Scientist: The target is the extracellular endo-alpha-(1->5)-L-arabinanase C-terminal domain-containing protein from Flavobacteriaceae.

Target sequence: MKKFTFVCIFLGFASQAFAQLDEKQLAGSWNYIVETEQGPMTGILNFVSTEDGLSGKVTSDDGQSWVMDALEIIENNSLNFVITPQGETFKTNLIFKGKTFTGTSGPSYAPYKVSGVKARIIK

Starting minibinder sequence: SDEEEEVAIQLFLVEKDLSRLAQRGNEKAKKVLKRFREAMRKMEKNPNATVEDGFKMYREYLKLLEEVLQ

Here is the predicted structure of the unmutated complex.
């Protein structure tokens, strides 16, 4: 019987691993949950691979959306970008492992915990 | 493993649905979400937890989610 290692899946010991993150793996939609002081917020990350590189958008389930600025793949397993919900700069860092990610998003003095999974393929 | 990834994805989706309902003010969803998060924390700290334990949790909370939606 296999042990359930859910924490190990999200913690990511990929500092030496080649869990390589590329634009094709990212492309499409990802479900997210952000843990804010006012409760959880949910939505979708959408990534598109273009000839100018990777672009992305954050859409909240309450109907707001933000284009990702400064979107960059870091160290083959993580992603940085910036959004400005309600005019406030949120720096976002996501660490990917397979079809899941964890990370933070928010102002540098109080980042919120974020997690997500790849959405079902809807082609 | 494929089974570990599948159960993690299914549990995440239940949490997302509960979270969305709680965000919209559903009081039953808030209570079930709190229980869900406590159960997840307990499972994550249990070195002997199995993939089957994860699927049992998924089935339990899927049923609770359905009851919240009634």
């Amino acid at each position: 019987m296999k042990k359930f290692t859910f924490v190990c899946i999200f913690l990511g010991f990929a500092s030496q691993a080649f869990a390589q993150l590329d634009e094709k793996q990212l492309a499409g939609s990802w479900n997210y949950i952000v843990e804010t002081e006012q409760g959880p917020m949910t939505g979708i990350l959408n990534f598109v691979s273009t000839e100018d590189g990777l672009s992305g958008k954050v859409t909240s389930d309450d109907g707001q959306s933000w284009v990702m600025d400064a979107l960059e793949i870091i160290e083959n397993n993580s992603l940085n970008f910036v959004i400005t919900p309600q005019g406030e700069t949120f720096k976002t860092n996501l660490i990917f492992k397979g079809k899941t990610f964890t990370g933070t998003s928010g102002p540098s003095y109080a980042p919120y915990k974020v997690s997500g999974v790849k959405a079902r393929i809807i082609k | 493993s494929d089974e570990e990834e599948e159960v993690a994805i299914q549990l995440f989706l239940v949490e997302k649905d509960l979270s969305r309902l709680a965000q919209r003010g559903n009081e039953k969803a808030k209570k079930v979400l709190k229980r869900f998060r406590e159960a997840m924390r307990k499972m994550e700290k249990n070195p002997n937890a199995t993939v089957e334990d994860g699927f049992k949790m998924y089935r339990e909370y899927l049923k609770l989610l359905e009851e919240v939606l009634q």

All structures and binding effects here are computed, and none has been tested by experiment.

True or false: the variant with L11V, K16S and R37V is predicted to bind less tightly than the starting design, our first parent.

Colleague: True, and the model cannot place it reliably. In the parent, Lys16 on helix 1 hydrogen-bonds to the target's Asn31 and Gly43 backbone, while Arg37 on helix 2 forms a salt bridge with target Glu35. Serine is probably too short, and valine has no charge. Binder Leu11 has no steady contact to lose.

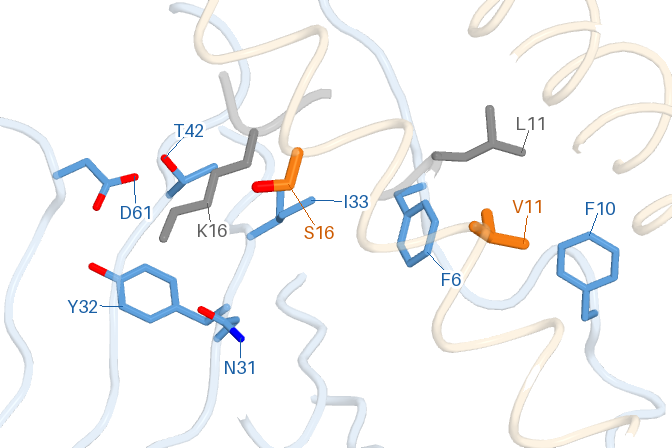
Binder mutations K16S and L11V with target Phe6, Phe10, Asn31 and Ile33, showing old side chains in gray, new ones in orange and target residues in blue. In every panel, a dashed line is a polar contact in that particular model; the description keeps to bonds found in a majority of the models.

Scientist: Are E4Y, E44F and V51D together predicted to strengthen or weaken binding?

Colleague: To weaken it, with no dependable pose. The parent's Glu44, on helix 2, rests against target Phe6 and Val7, whereas its Glu4 and Val51 only graze the target's N-terminal stretch. Aspartate beside target Phe4 could be unfavorable, but these mutations can't be separated.

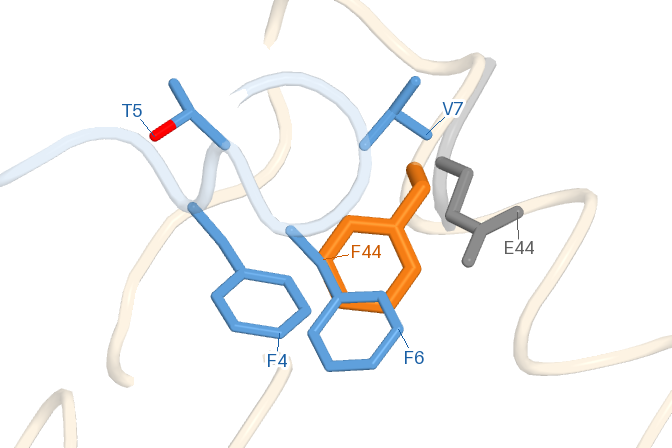
E44F, overlaid on the parent's pose, with target Phe4, Thr5, Phe6 and Val7.

Scientist: Where does the variant with L11I, L13R and A49N land relative to the parent?

Colleague: Below it in the predictions, again without a clear docking position. Binder Leu13 brushes target Asn31 and Val117, so arginine may put a charge where a nonpolar group fits better. Ala49, in a binder loop, hydrogen-bonds backbone to backbone with target Phe4, which asparagine could in principle do too.

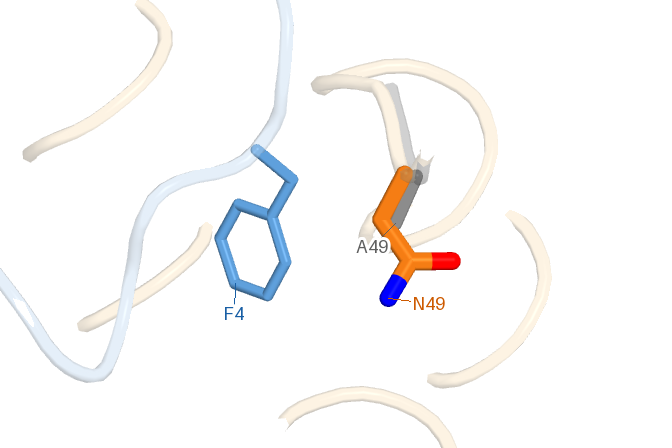
A49N, overlaid on the parent's pose, with target Phe4.

Scientist: Is S19I predicted to be better, worse or the same for binding?

Colleague: Much better, and it becomes the parent. Ser19, on helix 1, touches only target Pro40. Isoleucine keeps that contact and reaches target Ile33 and Thr42, so its branched hydrocarbon probably covers a largely nonpolar patch that serine leaves open. Binder Arg37 also settles against Pro40, though Glu44 loses target Val7.

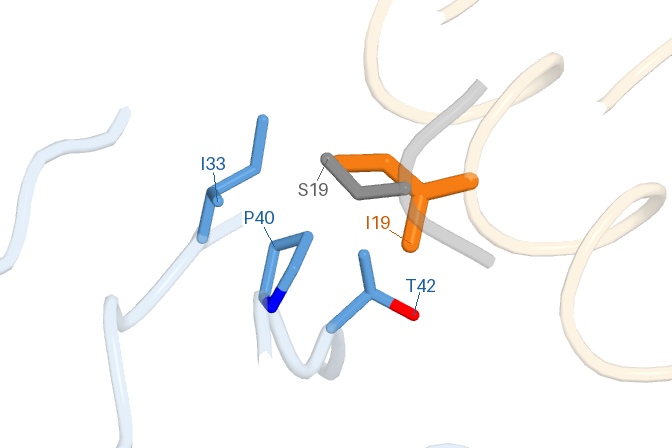
S19I with target Ile33, Pro40 and Thr42.

Scientist: Do V7I, L11A and R41E reduce the binder's predicted hold?

Colleague: Yes, greatly. None of the replaced residues has a steady target contact in this parent. Ala11 gains one with target Phe10, and the pose shifts, but the contacts don't explain so large a drop.

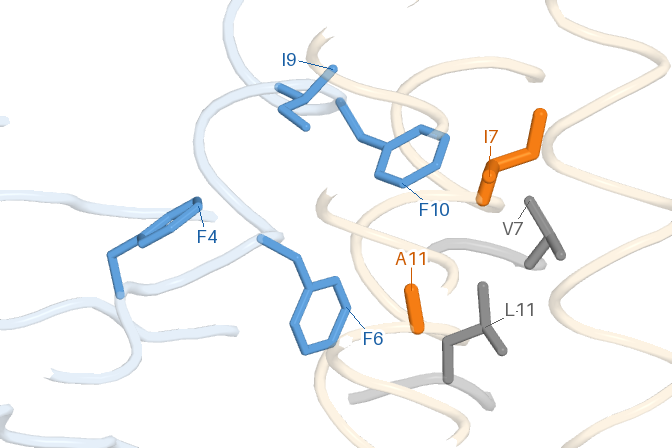
L11A and V7I with target Phe4, Phe6, Ile9 and Phe10.

Scientist: True or false: combining L11W, R37V and E44M loosens predicted binding.

Colleague: True, by a wide margin, and no reliable pose emerges. Valine cannot reproduce Arg37's salt bridge to target Glu35 and may not reach Pro40. Binder Leu11 and Glu44 have little contact to lose, though tryptophan adds considerable bulk. Any of them could contribute.

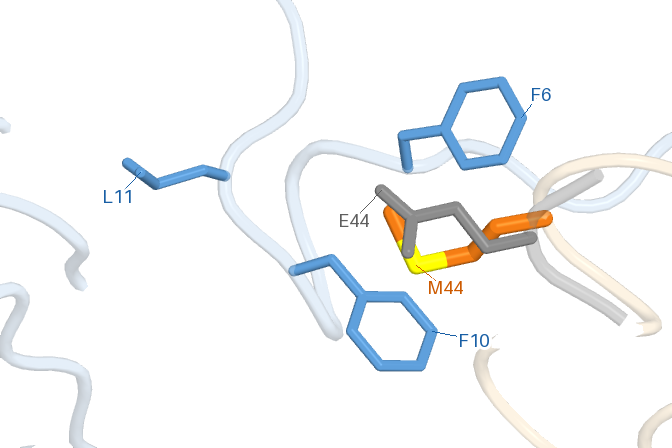
E44M, overlaid on the parent's pose, with target Phe6, Phe10 and Leu11.

Scientist: Should R20Q, Q23N and M43F strengthen or weaken binding?

Colleague: They are predicted to strengthen it, and all carry forward. On helix 1, Gln20 gives up arginine's salt bridge with target Asp61 but stays against it and adds Thr42. Asn23 keeps glutamine's hydrogen bond to the target's Pro40 backbone. Phe43, on helix 2, has no steady contact where methionine skimmed target Phe6. The source of the gain is unclear, but that salt bridge looks dispensable.

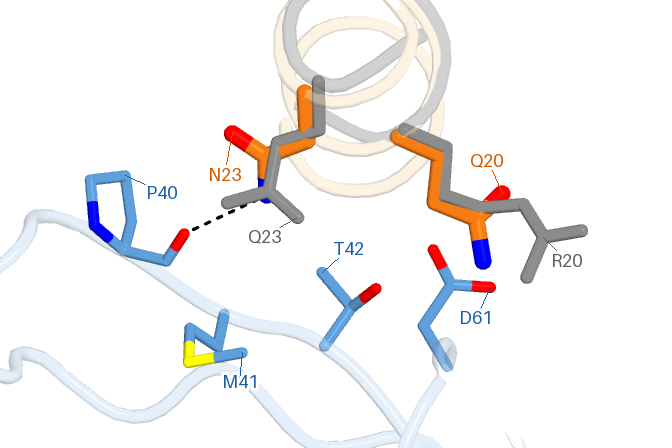
R20Q and Q23N with target Pro40, Met41, Thr42 and Asp61.

Scientist: Where does the pair E5D and K16E land?

Colleague: Below the parent in predicted binding. Glu5, early in helix 1, lies against target Lys99 and hydrogen-bonds to its backbone. The shorter aspartate does neither. Glu16 keeps lysine's bond to target Asn31 but loses Ile33, and it brings negative charge near Asp61. Either mutation could be costly.

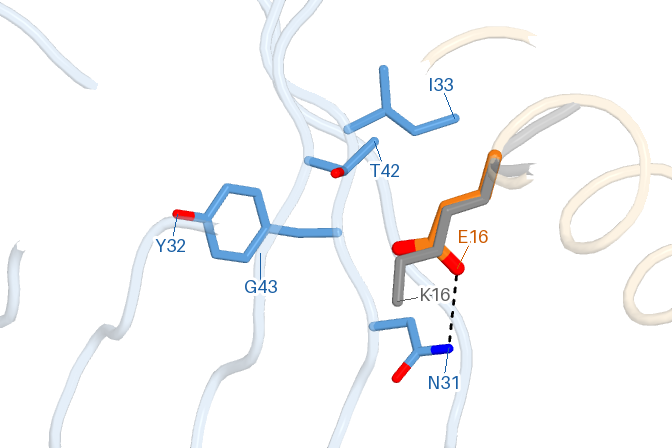
K16E, with the parent overlaid on the variant's pose, beside target Asn31, Ile33, Thr42 and Gly43.

Scientist: Is E5N alone better, worse or the same?

Colleague: Far worse, as modeled. Asparagine loses hold of target Lys99, and binder Lys16 slips off Ile33. A new hydrogen bond from binder Gln20 to target Thr42 doesn't compensate. This isolates position 5, which seems to need glutamate's reach, and perhaps its charge beside the target's lysines.

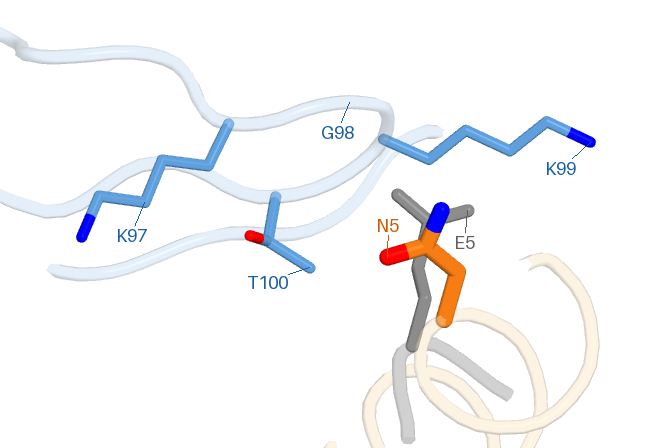
E5N with target Lys97, Gly98, Lys99 and Thr100.

Scientist: Does the combination E5L, I19T and Q20E reduce the hold?

Colleague: Yes, the predicted hold falls sharply, and the placement is uncertain. Leucine's side chain cannot hydrogen-bond to target Lys99, threonine offers less hydrocarbon to the Ile33 patch, and glutamate could repel target Asp61. All are plausible costs.

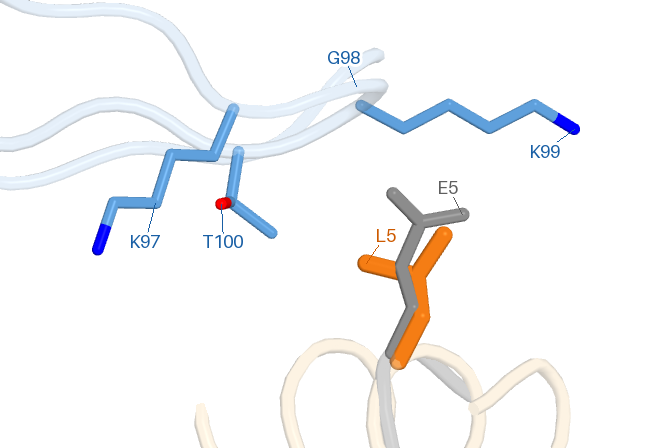
E5L, overlaid on the parent's pose, with target Lys97, Gly98, Lys99 and Thr100.

Scientist: True or false: the variant with Q10D and Q20K is expected to bind less tightly than the parent.

Colleague: False. It is predicted to bind more tightly and becomes the parent. Binder position 10 has no steady contact before or after, and Lys20 touches target Thr42 and Asp61 just as glutamine does. Positive charge near Asp61 may help, although Lys20 forms no salt bridge and the credit could belong to either mutation.

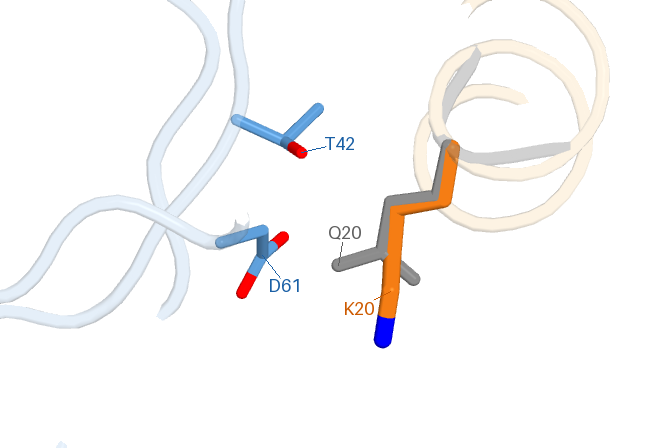
Q20K, with the previous parent overlaid on the variant's pose, beside target Thr42 and Asp61.

Scientist: Are L13F, E15I and I19Q predicted to strengthen or weaken binding?

Colleague: To weaken it severely. Phe13 keeps leucine's contacts with target Asn31 and Val117 and adds Arg120. However, binder positions 15 and 19 both leave target Ile33, with Ile15 meeting Phe6 instead. The pose shifts, and binder Arg37 loses Glu35 and Pro40. Uncovering Ile33 is a likely contributor.

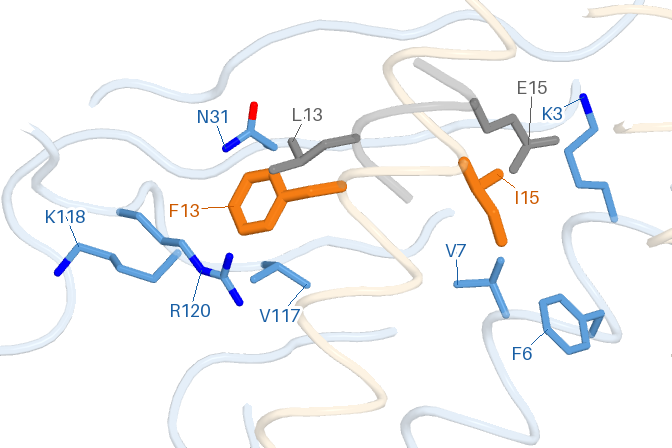
L13F and E15I with target Phe6, Asn31, Val117 and Arg120.

Scientist: Where does the variant with K16V and N48Y land?

Colleague: About level in the predictions, so the parent stays. Valine keeps target Ile33 and Thr42 but loses Lys16's hydrogen bonds and the salt bridge it makes with Asp61 in this parent. The pose shifts and binder Lys20 takes up that bridge, which may compensate. In the loop, Tyr48 has no steady contact where asparagine grazed target Lys3.

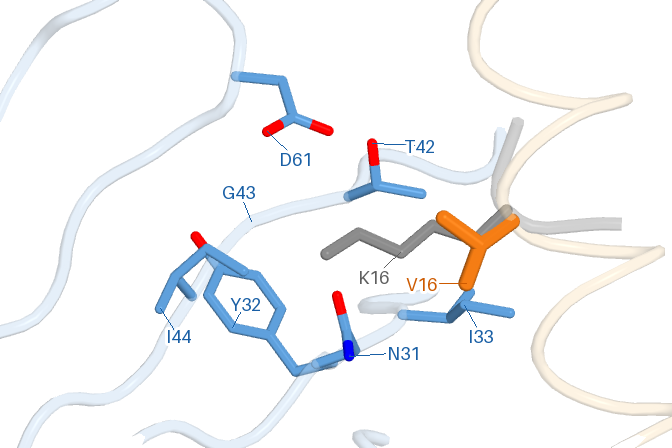
K16V with target Asn31, Ile33, Thr42, Gly43 and Asp61.

Scientist: Is the variant with E15F, K20R and M40W better, worse or the same?

Colleague: Much worse, by prediction, despite new contacts. Arg20 forms a salt bridge with target Asp61. Trp40, on helix 2, keeps methionine's contact with target Phe6, hydrogen-bonds to its backbone and adds Thr5. But Phe15 only skims target Ile33, where glutamate rests, and binder Arg37 loses Pro40. The large rings may disturb the fit.

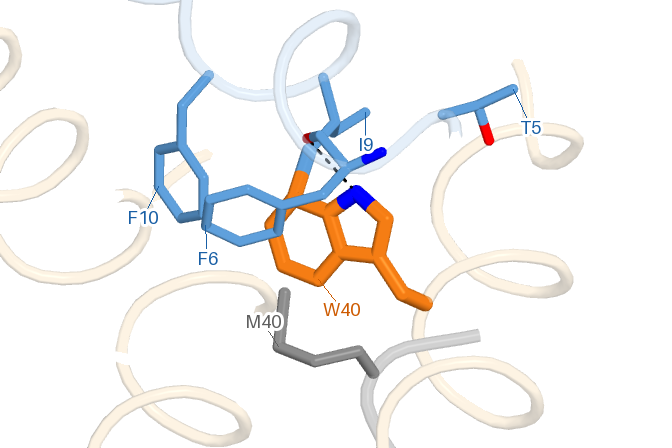
M40W with target Thr5, Phe6, Ile9 and Phe10.

Scientist: Do K16L and R37A reduce the hold?

Colleague: Yes, the modeled hold is reduced. Leu16 still touches target Asn31, Ile33 and Thr42 but loses lysine's polar interactions, and Ala37 reaches neither Glu35 nor Pro40. The pose shifts, and this time binder Lys20 leaves Asp61. Since valine at 16 is tolerated in another variant, losing Arg37 is a reasonable suspect, though unproven.

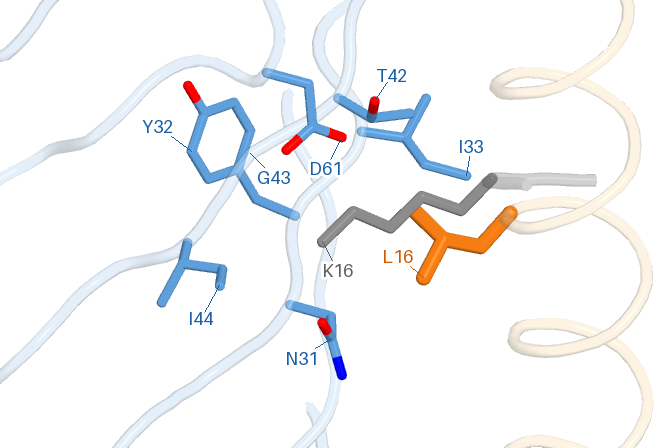
K16L with target Asn31, Ile33, Thr42, Gly43 and Asp61.

Scientist: True or false: K20R alone weakens predicted binding.

Colleague: False. It is roughly equal, and the parent keeps lysine. Arginine touches the same target residues, Thr42 and Asp61, and adds a salt bridge with Asp61 for no clear benefit. That points toward E15F or M40W as the cause of the earlier drop.

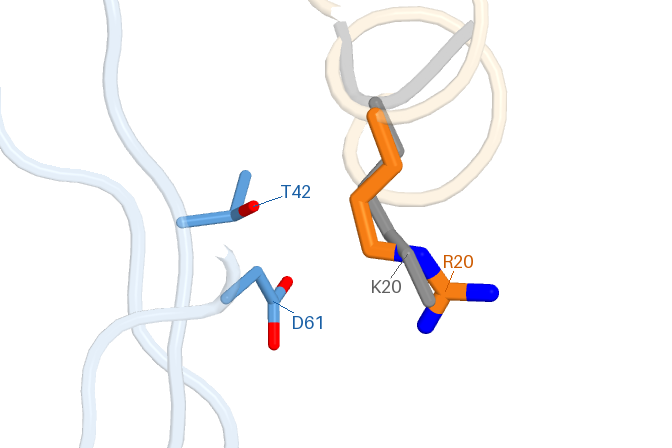
K20R with target Thr42 and Asp61.

Scientist: Is E5Y predicted to strengthen or weaken binding?

Colleague: To weaken it greatly. Tyrosine loses both the hydrogen bond and the packing with target Lys99, meeting target Leu11 instead as the pose shifts. Size alone apparently cannot replace glutamate's flexible, charged side chain.

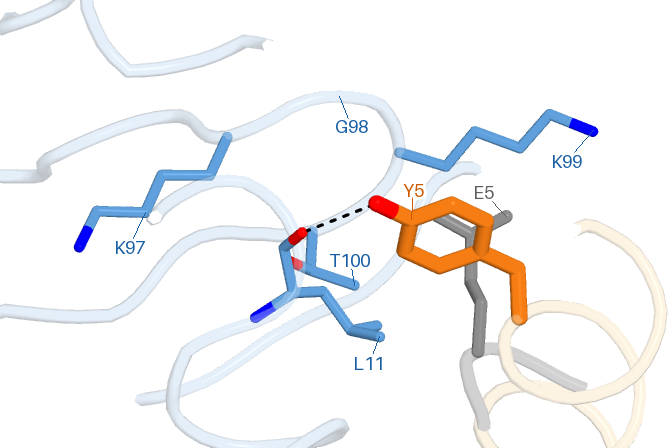
E5Y with target Leu11, Lys97, Gly98, Lys99 and Thr100.

Scientist: Where does the pair L13F and E15S land?

Colleague: Below the parent in predicted binding. Phe13 again adds target Arg120, but Ser15 hardly reaches Ile33. The pose shifts, binder Glu5 and Ile9 stop resting on target Lys99, and Lys16 no longer lies against Gly43. Either the added bulk or the shortened side chain might unseat helix 1.

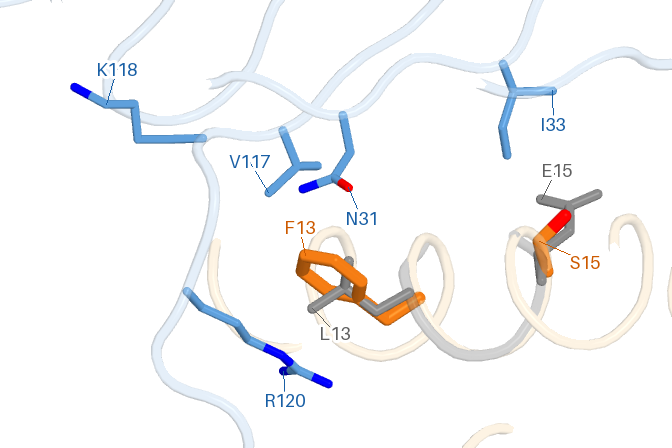
L13F and E15S with target Asn31, Ile33, Val117 and Arg120.

Scientist: Which design is best overall?

Colleague: The one carrying Q10D, S19I, R20K, Q23N and M43F relative to the start. Its modeled interface is confident, and its predicted binding is far better.

Final sequence: SDEEEEVAIDLFLVEKDLIKLANRGNEKAKKVLKRFREAMRKFEKNPNATVEDGFKMYREYLKLLEEVLQ

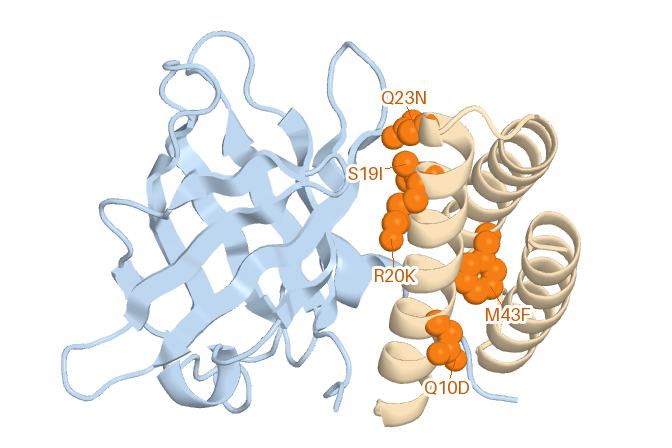
The final complex, with the target pale blue, the binder pale orange and side chains that differ from the start as orange spheres.

Scientist: What does this target want from a binder?

Colleague: The predictions favor a helix 1 that lays nonpolar side chains across the target's strands. The clearest case is Ile19 over target Ile33, Pro40 and Thr42. Binder Ile9 and Leu13 cover Val117, and Phe12 spans Asn31 to Ile33 and Ser115 to Val117, although positions 9 and 12 are never varied.

Around that core, they favor Glu5 at the target's Lys99 backbone, Glu15 against Ile33, an amide at 23 for the Pro40 backbone, and Arg37 facing Glu35. Near target Asp61, lysine and arginine serve equally at 20, and Lys16 fits well but appears replaceable. Binder Met40, Phe43, Glu44 and residues 49 to 51 meet the target's N-terminal stretch, mainly Phe4 and Phe6.

They argue most directly against replacing Glu5 or putting a small polar residue at 19. Variants that change Leu11, Glu15 or Arg37, or put glutamate at 16 or 20, also fare worse, though always with other mutations present. An added salt bridge or aromatic contact is no guarantee of better predicted binding.